Scientist: The target is a SiaC family regulatory phosphoprotein domain-containing protein from Bacteroidota: MQTIELKATQSTPYVLLNNDGRLYLRGRSYMEDAEQFYHPILDWVSTFLQSVPAKASLTLEIEHFNSRSVRQLLRLLSLLDDYAHLHPGACTVVWEWVKGNEDQLTDGQMFQEMLPELRIQMRERENPSEEGQSMNSINGSAGRPEEEG

The starting design is a 92-residue minibinder: SRPREVARRLLVFLFANFDFDYDALRRKLARLKQAKDPDELARILTQFASESPDGAPDPEEVYDLFKEILEGDDDADVDEFLARFKEKFLSQ

Backbone model:
């Protein structure tokens, strides 16, 4: 199946669905029709998991969303939760939050509470514009999940 | 505790399947963590249901489902109760 990459907009996240199982959503998710936006993403992930991959990883770095988007993210996480139940150790889910963004941290903790068996990992990221921090300005500063450290 | 876990799963189920507000869910989940007995858990659930949009289960339906699940002893029963409830409610 094909790797899918969607550019972020003001109301929709950057999406990367690697056919090697590294999945990534980053940005804002408060579009009007969340079901329409997420339907192809859910379809892709469901199909990918039917191939019984040895590993699947999802990294979420969502800084703003509405109730409709939260519902779709919960559906996405539930697909991984079901898969992890059948295949222990196969799934890794990470919620990334920017240092100082306490609302983003709290939202990740809410997903942990909603799906405790998925064991969502929390990961702090450095604020790119934080003073006194040396940014590792590695190539491709715009939403590429690999190689950034 | 099993009653708290069942209540949490029911809150999440309601949010996932009906058009409840996320901020309302956040408030109820926070209260649920501090609840000490099944009566308080039931109150949290019925209060959440009372904030429902059109087409969502009413507080009595949610209360009855909670009590019915708690009378069972197996986590597998929770999934079956939720699936049966969803099918009954959406088959209209």
């Amino acid at each position: 199946m094909q790797t899918i990459e969607l550019k972020a907009t003001q109301s929709t996240p950057y999406v990367l669905l690697n056919n090697d199982g590294r999945l990534y959503l980053r940005g804002r998710s408060y579009m009007e029709d969340a079901e329409q936006f997420y339907h192809p993403i859910l379809d892709w992930v469901s199909t990918f998991l039917q191939s019984v991959p040895a590993k699947a990883s999802l990294t979420l770095e969502i800084e703003h969303f509405n109730s409709r988007s939260v519902r779709q993210l919960l559906r996405l996480l539930s697909l991984l939760d079901d898969y992890a139940h059948l295949h222990p150790g196969a799934c890794t889910v990470v919620w990334e939050w920017v240092k100082g963004n306490e609302d983003q941290l709290t939202d990740g903790q809410m997903f942990q509470e909603m799906l405790p068996e998925l064991r969502i990992q929390m990961r702090e990221r450095e604020n790119p514009s934080e003073e006194g921090q040396s940014m590792n300005s590695i190539n491709g500063s715009a939403g590429r999940p690999e190689e950034e450290g | 505790s099993r009653p708290r876990e069942v209540a949490r799963r029911l809150l999440v189920f309601l949010f996932a399947n009906f058009d409840f507000d996320y901020d309302a869910l956040r408030r109820k989940l926070a209260r649920l963590k501090q609840a000490k007995d099944p009566d308080e858990l039931a109150r949290i659930l019925t209060q959440f249901a009372s904030e429902s949009p059109d087409g969502a289960p009413d507080p009595e339906e949610v209360y009855d489902l909670f009590k019915e699940i708690l009378e069972g002893d197996d986590d597998a029963d929770v999934d079956e109760f939720l699936a049966r409830f969803k099918e009954k409610f959406l088959s209209q």

Where do they meet?

Colleague: The binder's first two helices and their connecting loop cover a mostly helical site. There the target offers hydrophobic Phe65, Val70, Leu74, Met110 and Met114, alongside polar Ser67, Arg71, Arg75 and Asp107. All structures and binding effects here come from a prediction model, not from measurement.

Scientist: What does Val12Ile do in the binder's first helix?

Colleague: It comes out behind in the prediction. Valine packs against the target's Leu74 and Met114, while isoleucine keeps only Met114. The extra carbon may fit poorly between them.

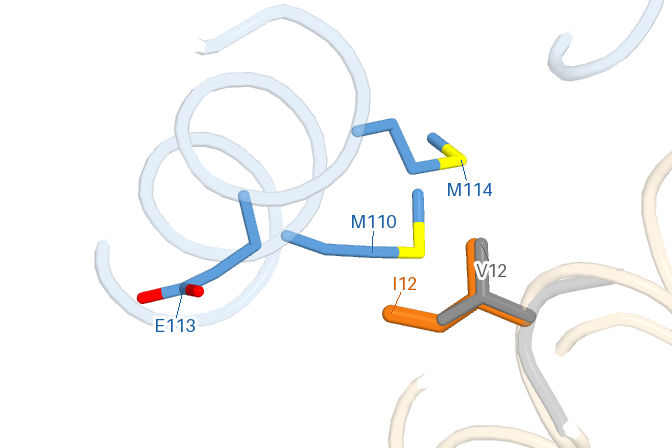
Val12Ile near target Met110, Glu113 and Met114, with the old side chain gray, the new one orange and target residues blue. Dashes in these pictures mark polar contacts in a single prediction; the text counts only contacts that most of the models share.

Scientist: And Phe18Ser/Asp19Ile/Arg26Met?

Colleague: The calculation strongly disfavors it and finds no reliable binding arrangement. In the parent sequence, loop residues Phe18 and Asp19 hold target Arg71 by a backbone hydrogen bond and a salt bridge, and Arg26 rests on target Met110. Isoleucine cannot form that salt bridge, but the replacements' effects are inseparable.

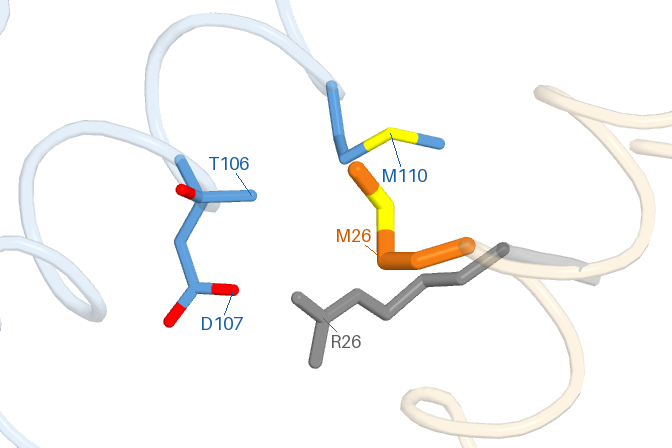
Arg26Met beside target Thr106, Asp107 and Met110.

Scientist: How about Glu5Asp/Arg8Lys/Leu25Ile?

Colleague: It falls far behind, with no dependable complex predicted. Arg8 hydrogen-bonds to the target's Met114 backbone and lies against Pro116, whereas Glu5 and Leu25 make little contact. Lysine might not reproduce arginine's bond, though any of these replacements could be responsible.

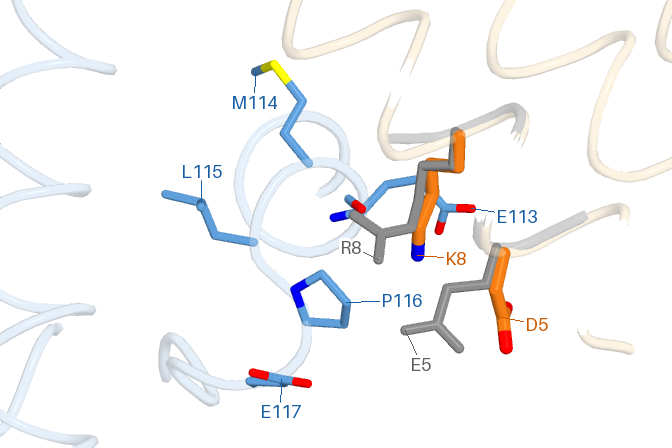
Arg8Lys and Glu5Asp near target Glu113, Met114, Pro116 and Glu117.

Scientist: What about Leu29Lys, in the second helix?

Colleague: That is predicted to be very harmful, leaving the docking uncertain. Leucine leans on target Met110, and a positive charge probably suits that hydrophobic surface badly.

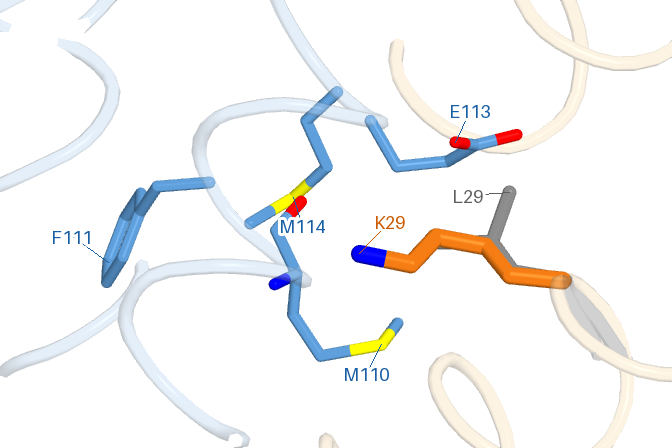
Leu29Lys beside target Met110, Phe111, Glu113 and Met114.

Scientist: And Arg8Tyr/Phe15Trp/Tyr22Phe?

Colleague: The prediction puts it far behind, without a trustworthy placement. Besides Arg8, this alters Phe15, which lies against the target's Val70, Arg71 and Leu74, and Tyr22, which hydrogen-bonds to its Asp107. Added bulk or lost hydrogen bonds could each contribute.

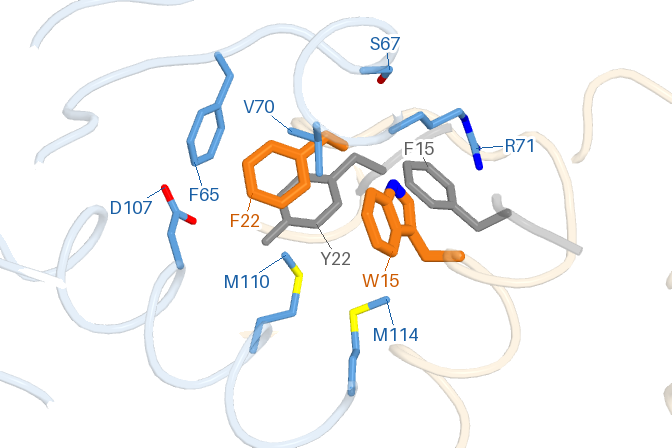
Tyr22Phe and Phe15Trp among target Phe65, Ser67, Val70, Arg71 and Asp107.

Scientist: What does Phe15Tyr do?

Colleague: It is predicted to be harmless, but no improvement. Tyrosine keeps phenylalanine's contacts. Elsewhere, Arg8 gains a salt bridge to target Glu117 while Tyr22 loses its hydrogen bonds, changes that may cancel. The parent sequence is still the starting design.

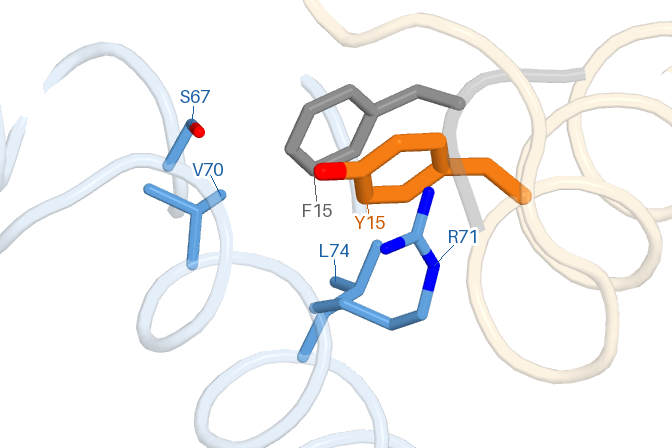
Phe15Tyr beside target Ser67, Val70, Arg71 and Leu74.

Scientist: And next door, Ala16Glu?

Colleague: This comes out ahead in the prediction and joins the parent sequence. Alanine only grazes the target. Glutamate packs against its Leu74 and Arg75, and a hydrogen bond involving backbone forms with Arg75. Longer reach plausibly helps, as may negative charge near arginines, although no salt bridge appears.

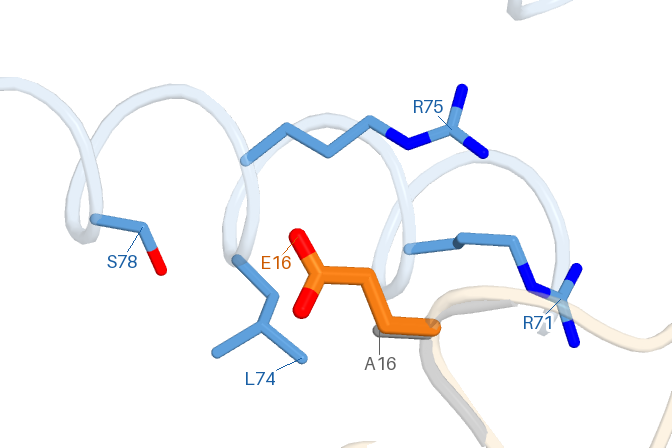
Ala16Glu near target Arg71, Leu74, Arg75 and Ser78.

Scientist: How does Tyr22Phe fare alone?

Colleague: The calculation disfavors it. The ring still sits against the target's Phe65, Ser67 and Val70, and adds packing with Asp107 and Met110. But the hydrogen bond to Asp107 disappears with the hydroxyl, suggesting that extra packing cannot replace a polar group here.

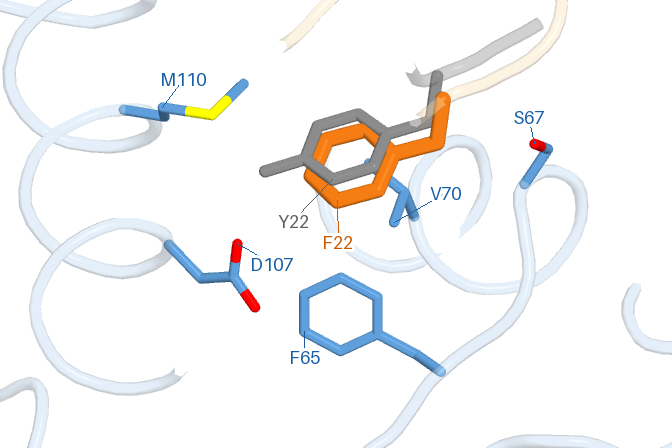
Tyr22Phe among target Phe65, Ser67, Val70, Asp107 and Met110.

Scientist: And Tyr22His?

Colleague: It is predicted to be helpful, and is carried forward. Histidine also gives up the Asp107 bond, but keeps the ring packing, reaches target Asn66 and adds a hydrogen bond to target Ser67. The position seems to suit a ring that can hydrogen-bond, whichever partner it finds. Meanwhile, binder Leu25 settles against Met114 and Leu29 eases off Met110.

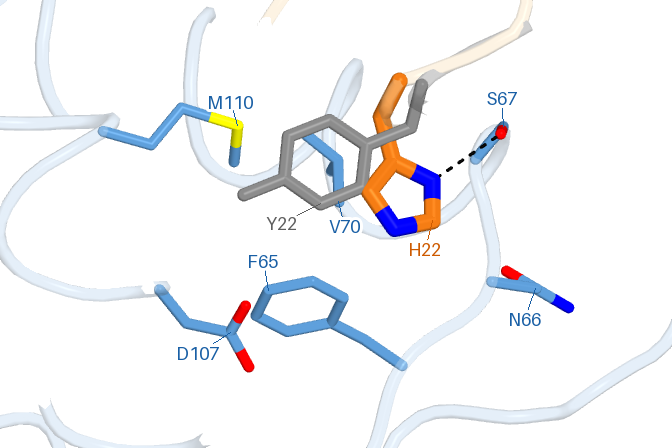
Tyr22His among target Phe65, Asn66, Ser67, Val70 and Asp107.

Scientist: What happens with Phe20Asn in the loop?

Colleague: The calculation heavily disfavors it and cannot place the binder with confidence. Phe20 bonds to target Arg71 through its backbone, which asparagine also has, so the contacts don't explain this. Perhaps the ring supports the loop's shape.

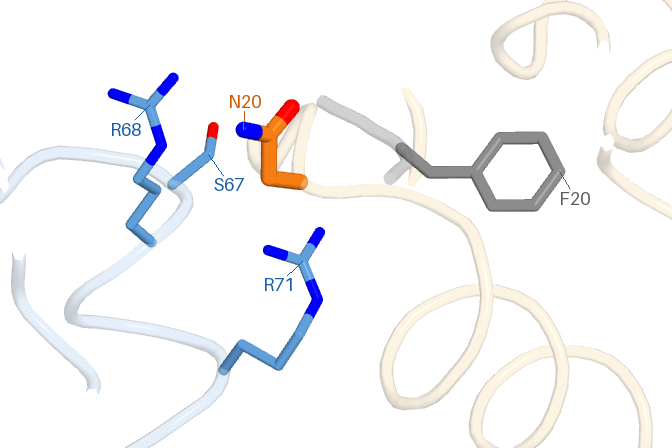
Phe20Asn near target Ser67, Arg68 and Arg71.

Scientist: And Asp21Gly/Arg27Tyr/Leu29Ile?

Colleague: It lands far behind in the prediction. Ile29 gains packing on the target's Glu113 and Met114, and position 27 makes no lasting contact either way. However, glycine loses Asp21's hydrogen bond to target Ser67, and Val12 slips off target Leu74. A looser loop is one possible cause, but no replacement is isolated.

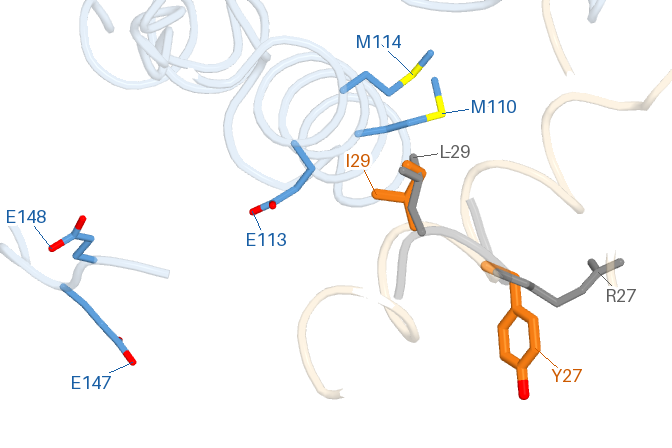
Leu29Ile and Arg27Tyr with target Met110, Glu113 and Met114.

Scientist: How about Leu29Trp?

Colleague: The prediction is essentially level, so leucine stays. Where leucine only brushes the target's Met110, Glu113 and Met114, tryptophan packs against them and hydrogen-bonds to Glu113. Yet Phe15 and Phe20 lose their backbone bonds to target Arg71, which may offset the gains.

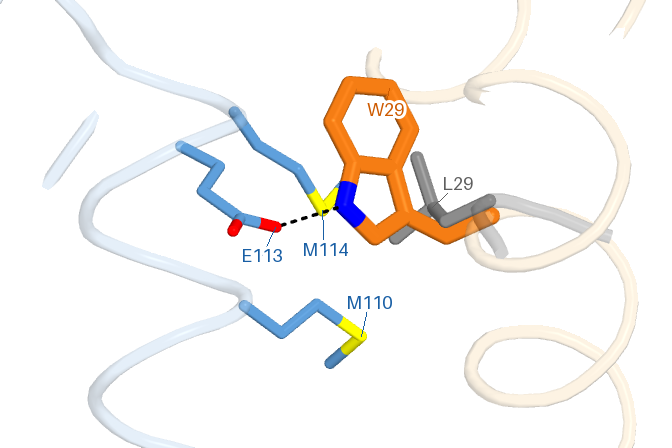
Leu29Trp beside target Met110, Glu113 and Met114.

Scientist: What does Phe15Tyr do in the current parent sequence?

Colleague: Now it is predicted to be very harmful, and no convincing complex emerges. Phenylalanine still lies against the target's Val70, Arg71 and Leu74. With Glu16 and His22 present, the interface may have less freedom to accommodate a hydroxyl. Tolerance in one background need not transfer to another.

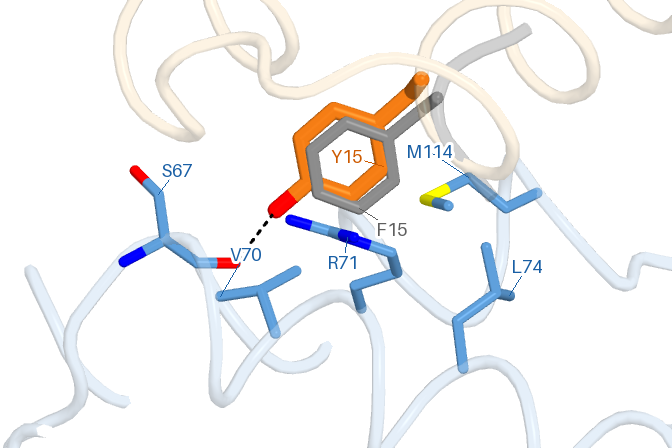
Phe15Tyr among target Ser67, Val70, Arg71, Leu74 and Met114.

Scientist: And Leu25Tyr?

Colleague: It is strongly disfavored by the calculation, with the binder's position unresolved. Leucine nestles against target Met114, where a larger ring with a polar tip may not fit.

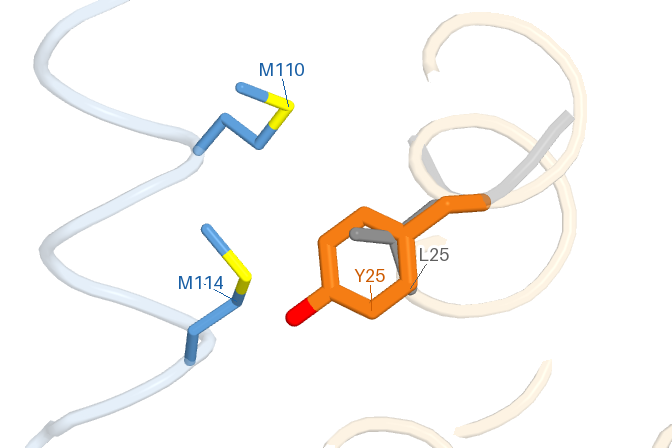
Leu25Tyr beside target Met110 and Met114.

Scientist: What about Asp23Ser/Arg26Lys/Glu71Ala?

Colleague: This step comes out ahead in the prediction and is kept. Arg26 only skims the target, whereas lysine packs on its Thr106 and Met110, hydrogen-bonds to Thr106 and forms a salt bridge with Asp107. Binder positions 23 and 71 have no consistent contact before or after. Lysine offers the visible explanation, but removing two negative charges could matter too.

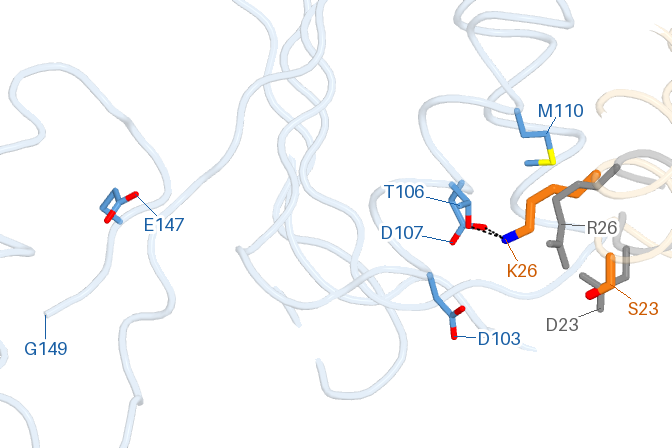
Arg26Lys and Asp23Ser near target Asp103, Thr106, Asp107 and Met110.

Scientist: Which design is best overall?

Colleague: The one carrying Ala16Glu/Tyr22His/Asp23Ser/Arg26Lys/Glu71Ala, which is far ahead of the start in the prediction and has a confidently modelled interface: SRPREVARRLLVFLFENFDFDHSALKRKLARLKQAKDPDELARILTQFASESPDGAPDPEEVYDLFKEILAGDDDADVDEFLARFKEKFLSQ

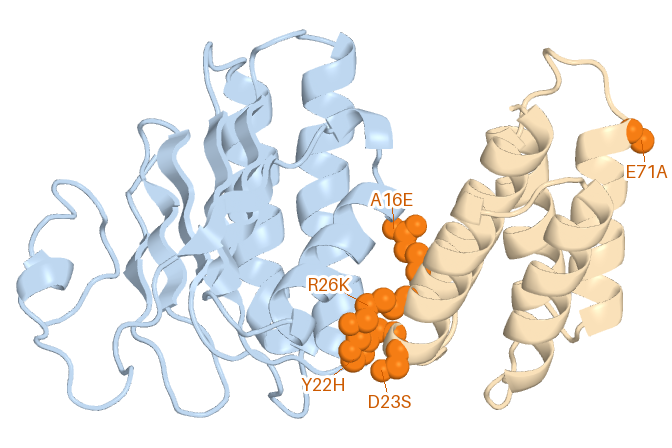
The final complex, with the target pale blue, the binder pale orange and side chains differing from the start as orange spheres.

Scientist: So what does this target want from a binder?

Colleague: The predictions favor fitted hydrophobic side chains surrounded by polar contacts. Binder Val12, Leu25 and Leu29 cover target Met114, and Phe15 lies against Val70 and Arg71. The loop at binder positions 18 to 21 offers backbone bonds to Arg71, with aspartates facing Arg68, Arg71 and Ser67, while binder Arg8 bonds to Met114's backbone.

They also favor glutamate at 16, reaching target Leu74, and a hydrogen-bonding ring at 22, preferably histidine, beside target Ser67. Lysine at 26 pairs with target Asp107, though its benefit is predicted only within a group.

They argue against extra bulk at 12 or 25, a hydroxyl at 15 in the improved background, phenylalanine at 22, lysine at 29 and asparagine in place of Phe20. More contacts at one position need not improve predicted binding when the rest of the interface shifts.